Side-chain swaps in a minibinder against a Galactobacillus timonensis ferredoxin domain

The target is a (2Fe-2S) ferredoxin domain-containing protein from Galactobacillus timonensis, or possibly one domain of it.

Target sequence: MINVEICIGSACYVKGSSRIVEIMKEMVADHHWEDRVSLKGAFCMKACQAGMGLGVRVNGELLDGVTLENARSLVEAKVQELMV

Starting minibinder, 94 residues: SEMAVYERYDRVMARKPEKVLEFLKTPEAKKYIREFLGDKAEEFIRDLDKAESAEDLKNIFFNFAVYDDPNNLSPRRRRTMLELMRKIIEKYEN

Computed backbone of the complex, before any changes:
Amino acid sequence: MINVEICIGSACYVKGSSRIVEIMKEMVADHHWEDRVSLKGAFCMKACQAGMGLGVRVNGELLDGVTLENARSLVEAKVQELMV
Amino acid sequence: SEMAVYERYDRVMARKPEKVLEFLKTPEAKKYIREFLGDKAEEFIRDLDKAESAEDLKNIFFNFAVYDDPNNLSPRRRRTMLELMRKIIEKYEN
Repeated sequence: MINVEICIGSACYVKGSSRIVEIMKEMVADHHWEDRVSLKGAFCMKACQAGMGLGVRVNGELLDGVTLENARSLVEAKVQELMV
Repeated sequence: SEMAVYERYDRVMARKPEKVLEFLKTPEAKKYIREFLGDKAEEFIRDLDKAESAEDLKNIFFNFAVYDDPNNLSPRRRRTMLELMRKIIEKYEN
């Protein structure tokens, strides 16, 4: 099971993390990854304070530079790498 | 600044989620929740009353983030949200 955590803290929320949650749900459905990928929330990832974009972790690794535009491709690439 | 409030609140949530959950169940906190969430408040409050763990609280906020966007809040409702956050910071930051 590959764990994708999305920041649901208020600092991330005002920056659009709810849209990230929607994007990740769409990604999982499109690939039929329901049995391979777990989506969960996390209250604090410190990504906003570190300037790393929106808070997304994949198997504990905080992704750098996540935006609404690249979130799907970045997470897809990371998940596919881990499935090998 | 508002961002500083959000960041301090998020740290309290991360460090003491059970205490925040306990406070959110009080009549005081629910008054703020009703003012902030309007028609969605009673659904959120029902979920809070059933919650027993930090994991339950995370699931409530995860599902709620999907259904309501705070960037669409009126200025009044945003102020109410910030007031609730400041109370939580005051109670639990230390």

The site on the target includes the stretch from I8 to V14, a helical face bearing S18, V21, E22 and K25, and a strand from L39 to A42 that leads into a loop at F43 and C44. All structures and binding effects described here come from computation rather than measurement. Each step alters the template, meaning the best design so far. The first template is the starting design, which has no reliable modelled position on the target.

Step 1 swaps D10Q in the binder's first helix, and predicted binding is weaker. The swap removes a negative charge and lengthens the side chain, but neither version docks convincingly, so contacts cannot explain the loss.

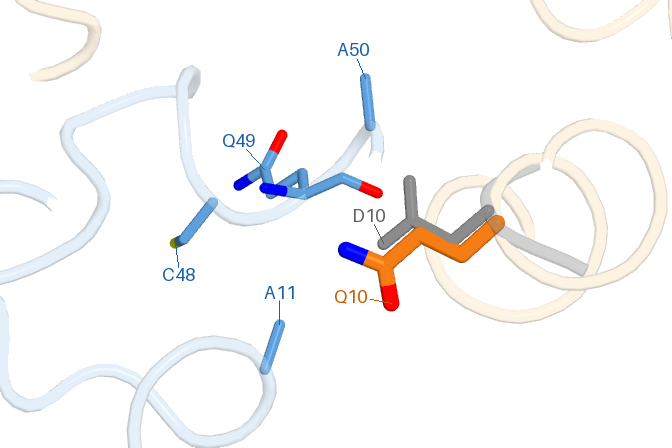
D10Q near target A11, C48, Q49 and A50, with the old binder laid onto the new pose, the old side chain gray, the new one orange and target residues blue. These views use one predicted model apiece and draw its polar contacts as dashes; only those that persist from model to model count as bonds in the text.

Step 2 makes F62S in the binder's fifth helix, and computed binding goes down. A small polar group replaces a large hydrophobic ring, and the binder's placement remains uncertain.

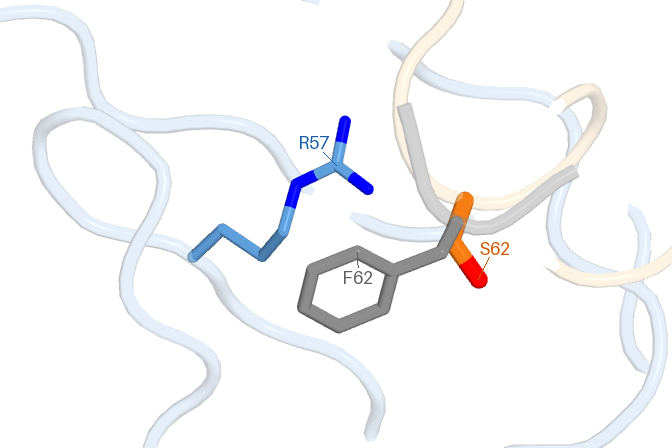
F62S near target R57, with the old binder laid onto the new pose.

Step 3, F62L, is predicted to stabilize the complex. The binder now takes a defined position, with L62 against target V21, L39 and K40. Leucine keeps the hydrophobic character that serine lacks, and probably fits between the target's helix and strand more easily than a rigid ring. This variant becomes the template.

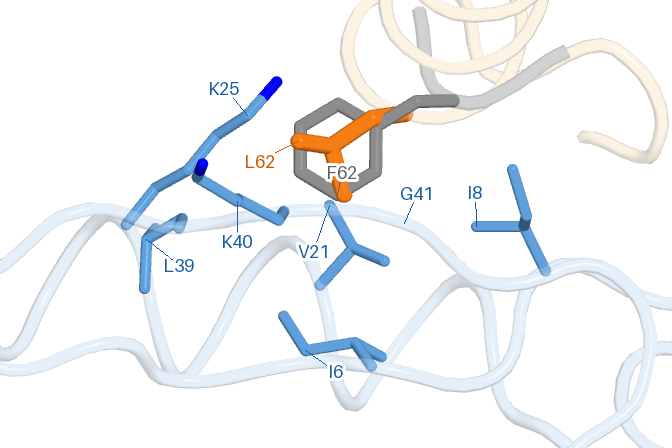
F62L among target I8, V21, L39 and K40.

Step 4 tries F61V at the neighbouring binder position, and predicted affinity is lower. F61 rests against target I8 and F43, whereas the valine variant cannot be placed reliably. Valine may be too short to reach those hydrophobic side chains.

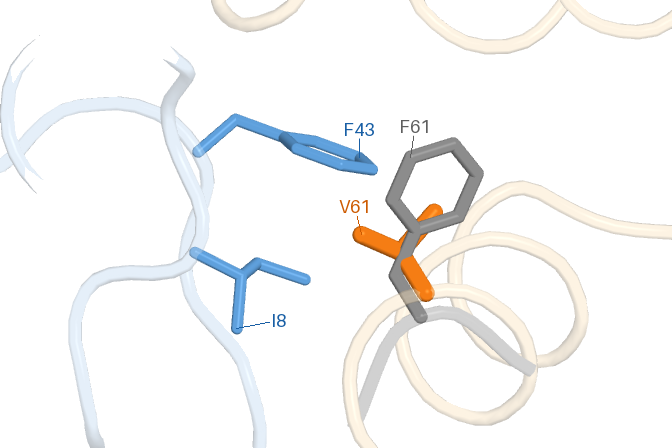
F61V beside target I8 and F43.

Step 5, L62D, is computed to be strongly unfavorable. The defined docking is lost, plausibly because burying a carboxylate against target V21 and L39 would strip it of water at a high cost.

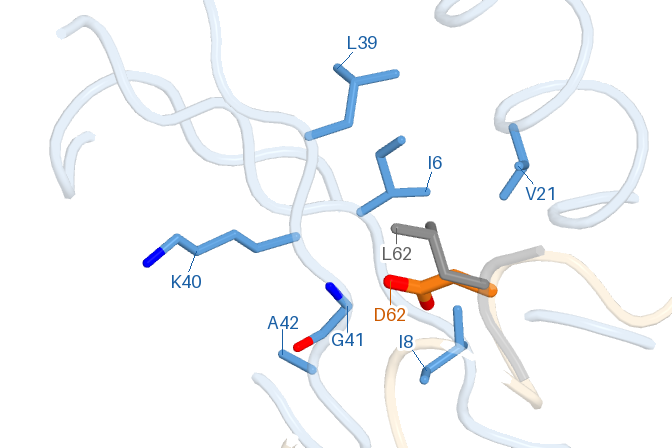
L62D near target I8, V21, L39 and K40, with the variant laid onto the earlier design's pose.

In step 6, L62Y gives weaker predicted binding. The binder again has no settled placement. Both aromatic residues trail leucine here, suggesting that the patch around target V21 and L39 prefers a medium-sized aliphatic group.

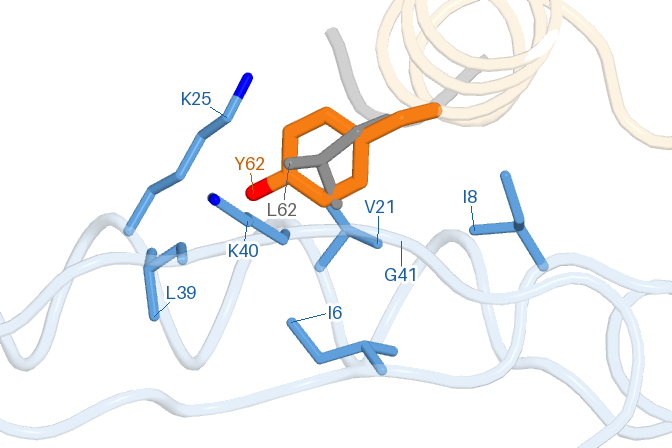
L62Y among target V21, K25, L39 and K40.

Step 7 makes D10S, and computed binding goes down sharply. Binder D10 lies against target G9 and S10, hydrogen bonding to the S10 side chain and the backbone of S10 and A11. With serine the docking becomes uncertain, probably because a short, neutral hydroxyl cannot engage backbone amides as a carboxylate does.

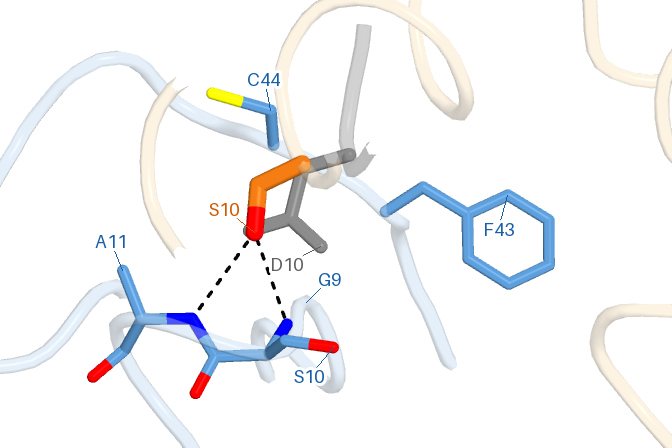
D10S beside target G9, S10 and A11.

Step 8 pairs P70V in a binder loop with M85H in the sixth helix, and predicted affinity is higher. P70 contacts target Y13 and V14, while valine keeps only V14. M85 grazes target S10, while histidine hydrogen bonds to it. Binder D10 and the Y6 backbone lose their bonds to the S10 side chain. Histidine may be the better partner for that hydroxyl, but neither swap is tested alone. Both enter the template.

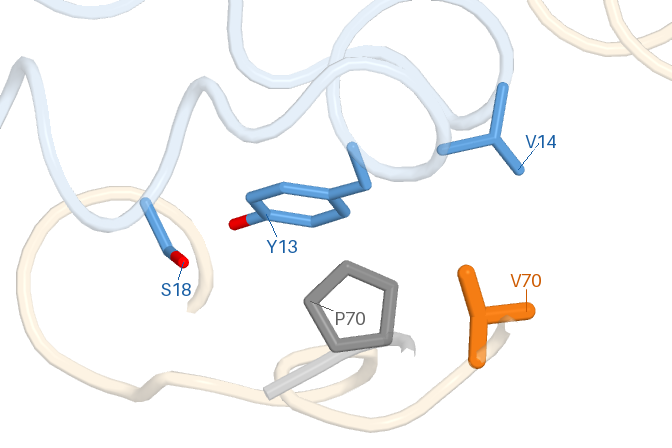
P70V near target Y13, V14 and S18.

Step 9, Y67Q, is predicted to destabilize the complex. The binder's tyrosine leans on target S10 and Y13, and glutamine keeps no consistent contact, so the lost ring surface is the likely cost.

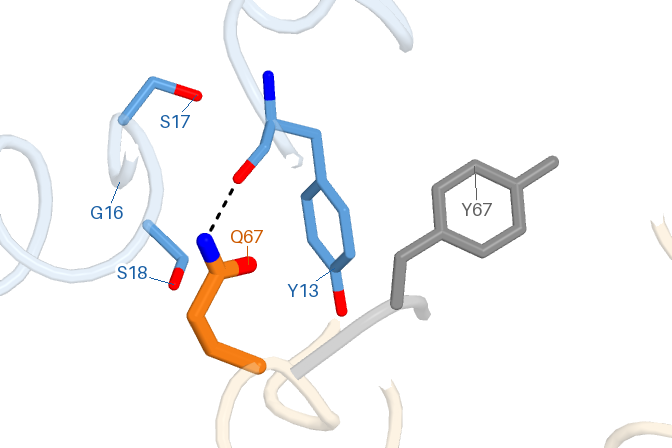
Y67Q near target Y13 and S18, with the old binder laid onto the new pose.

Step 10 swaps D68L in the fifth helix, and predicted binding is much stronger. The position itself makes little contact: aspartate brushes target S18, and leucine brushes Y13. Elsewhere, binder A65 gains packing against target Y13 and S18, and K58 against G41. Binder F61 leaves target I8, Y67 leaves Y13, and N63 loses its hydrogen bond to K25. Removing the charge may let the helix seat differently, though these exchanges do not clearly explain so large a gain. L68 joins the template.

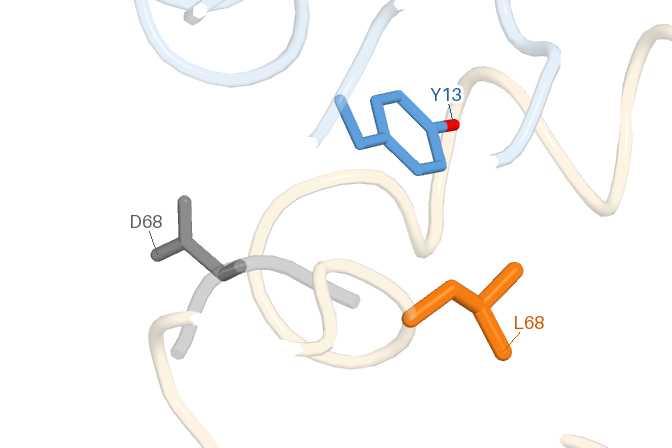
D68L beside target Y13, with the old binder laid onto the new pose.

Step 11, L68Y, is computed to be unfavorable. Tyrosine lies more fully against target Y13, binder V70 gains contact with V14, and N71 bonds to the Y13 backbone, while H85 stops packing against target S10. The added contact brings no benefit, and the cause of the decline is unclear.

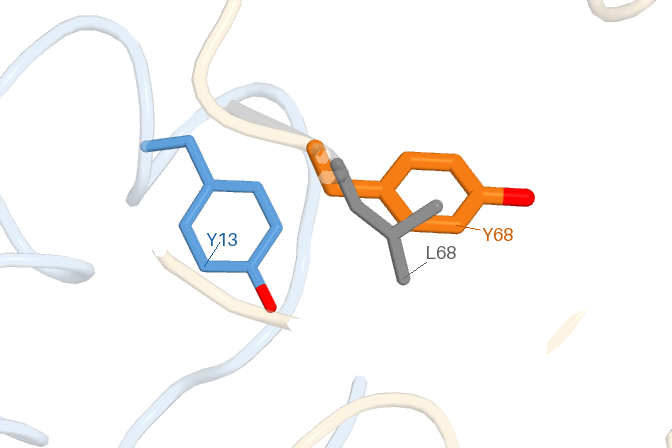
L68Y beside target Y13.

Step 12 makes N63D, and predicted affinity is essentially unchanged. Both side chains only skim target K25, so the new charge yields no salt bridge. A hydrogen bond to target Y13 is gained at binder N71 and another is lost at the F61 backbone, while L62 and A65 let go of target I8 and S18, respectively. The template keeps N63.

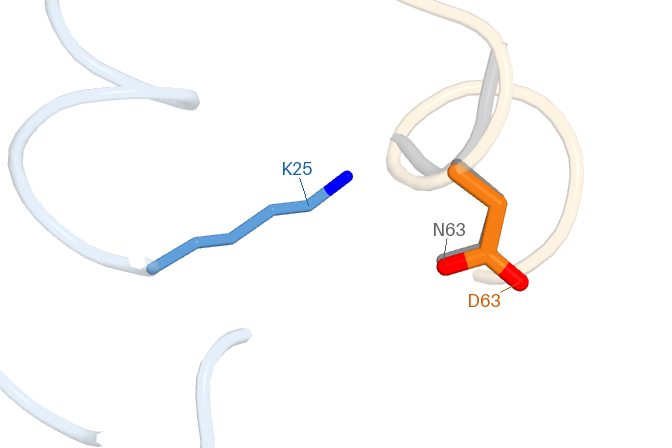
N63D beside target K25.

Step 13 combines A14E with L62F, and computed binding goes down. Binder A14 scarcely reaches target F43 and C44, whereas glutamate bonds to the F43 backbone and rests on C44. F62 adds target I6 and K25 but loses I8. Binder L68 and N71 gain contacts with target Y13, yet the F61 backbone bond to Y13 goes, as does the packing of K58 against G41 and A65 against S18. The ring may displace the fifth helix, although the swaps cannot be judged separately.

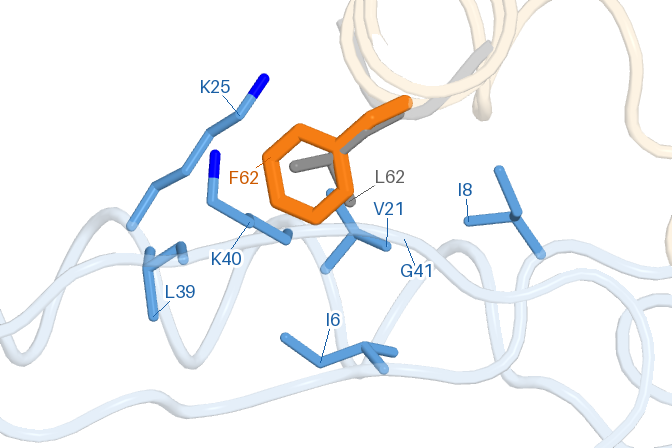
L62F among target I6, I8, V21, K25 and L39.

Step 14 pairs L62F with V66K, and predicted binding is weaker. The ring again spreads to target I6 and K25, with the same losses at binder K58, F61 and A65, which points to phenylalanine as the source of that shift. V66 sits against target E22, but lysine merely grazes S18 and forms no salt bridge with the glutamate. Either swap may contribute to the decline.

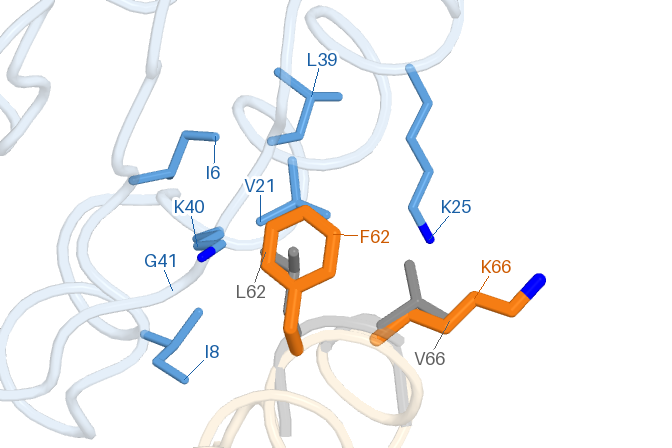
L62F and V66K, with target I6, V21, K25, L39 and K40.

Step 15, D10V with R11H, is predicted to destabilize the complex greatly. Valine touches target G9 and C44 but cannot replace aspartate's hydrogen bonds to the S10 and A11 backbone. Binder R11 has no lasting contact, and histidine only just reaches target C44. Despite some new packing elsewhere, binder Y9 leaves target S10 and E55 loses its salt bridge to K40. Losing the aspartate is the likelier cause, given D10S, but this pair does not isolate it.

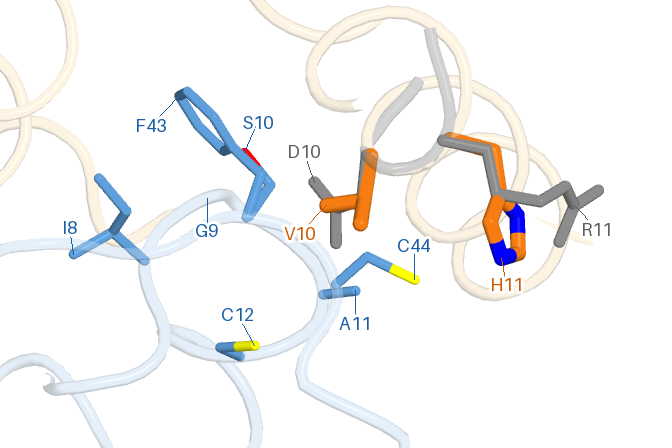
D10V and R11H near target G9, S10, A11 and C44.

Step 16 combines L62F with H85F, and predicted affinity is far lower. F62 again trades target I8 for I6 and K25. F85 stays against target S10 but cannot hydrogen bond to it, and binder Y9, K58 and F61 lose contacts with S10, G41 and Y13, respectively. The drop exceeds those of the other L62F pairs, suggesting that histidine's polar ring matters.

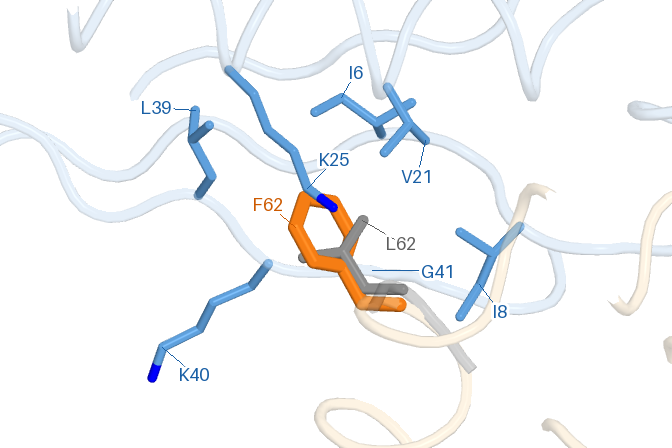
L62F beside target I6, V21, K25, L39 and K40.

The best design is the template from step 10. It carries F62L, D68L, P70V and M85H, has a confidently modelled interface, and is predicted to bind far more strongly than the start.

Final sequence: SEMAVYERYDRVMARKPEKVLEFLKTPEAKKYIREFLGDKAEEFIRDLDKAESAEDLKNIFLNFAVYLDVNNLSPRRRRTMLELHRKIIEKYEN

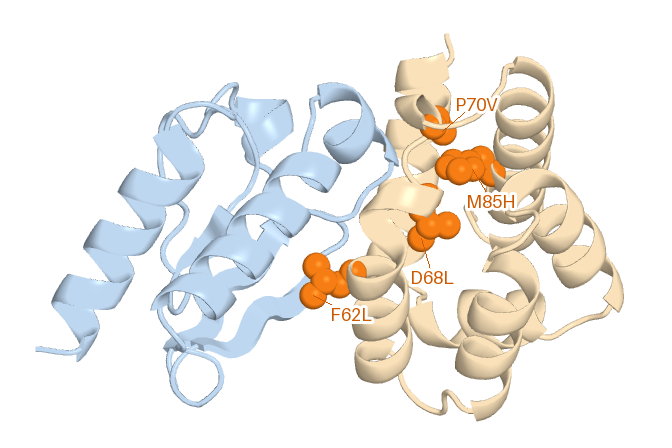
The final complex, with the target pale blue, the binder pale orange and side chains that differ from the start as orange spheres.

The predictions favor polar partners for target S10 and A11: an aspartate at binder position 10 for their backbone and, less certainly, a histidine at 85 for the serine. Around these, binder M3 and Y6 cover target A11 and V14, and M13 meets F43. Along the fifth helix, the models favor phenylalanine at 61 against target F43, leucine at 62 against I8, V21, L39 and K40, tyrosine over glutamine at 67, and leucine over aspartate or tyrosine at 68. Binder A65 and V66 lie against the target's helical face, E55 pairs with target K40, and D69 and N71 hydrogen bond to target S18 and the V14 backbone, though none of these is varied alone.

The predictions argue against replacing D10, shrinking F61, or putting a small polar, charged or aromatic residue at binder position 62. Extra contact alone is a poor guide on this target: variants with rings at 62 or 68 can touch more of it and still have lower predicted affinity than those with leucine.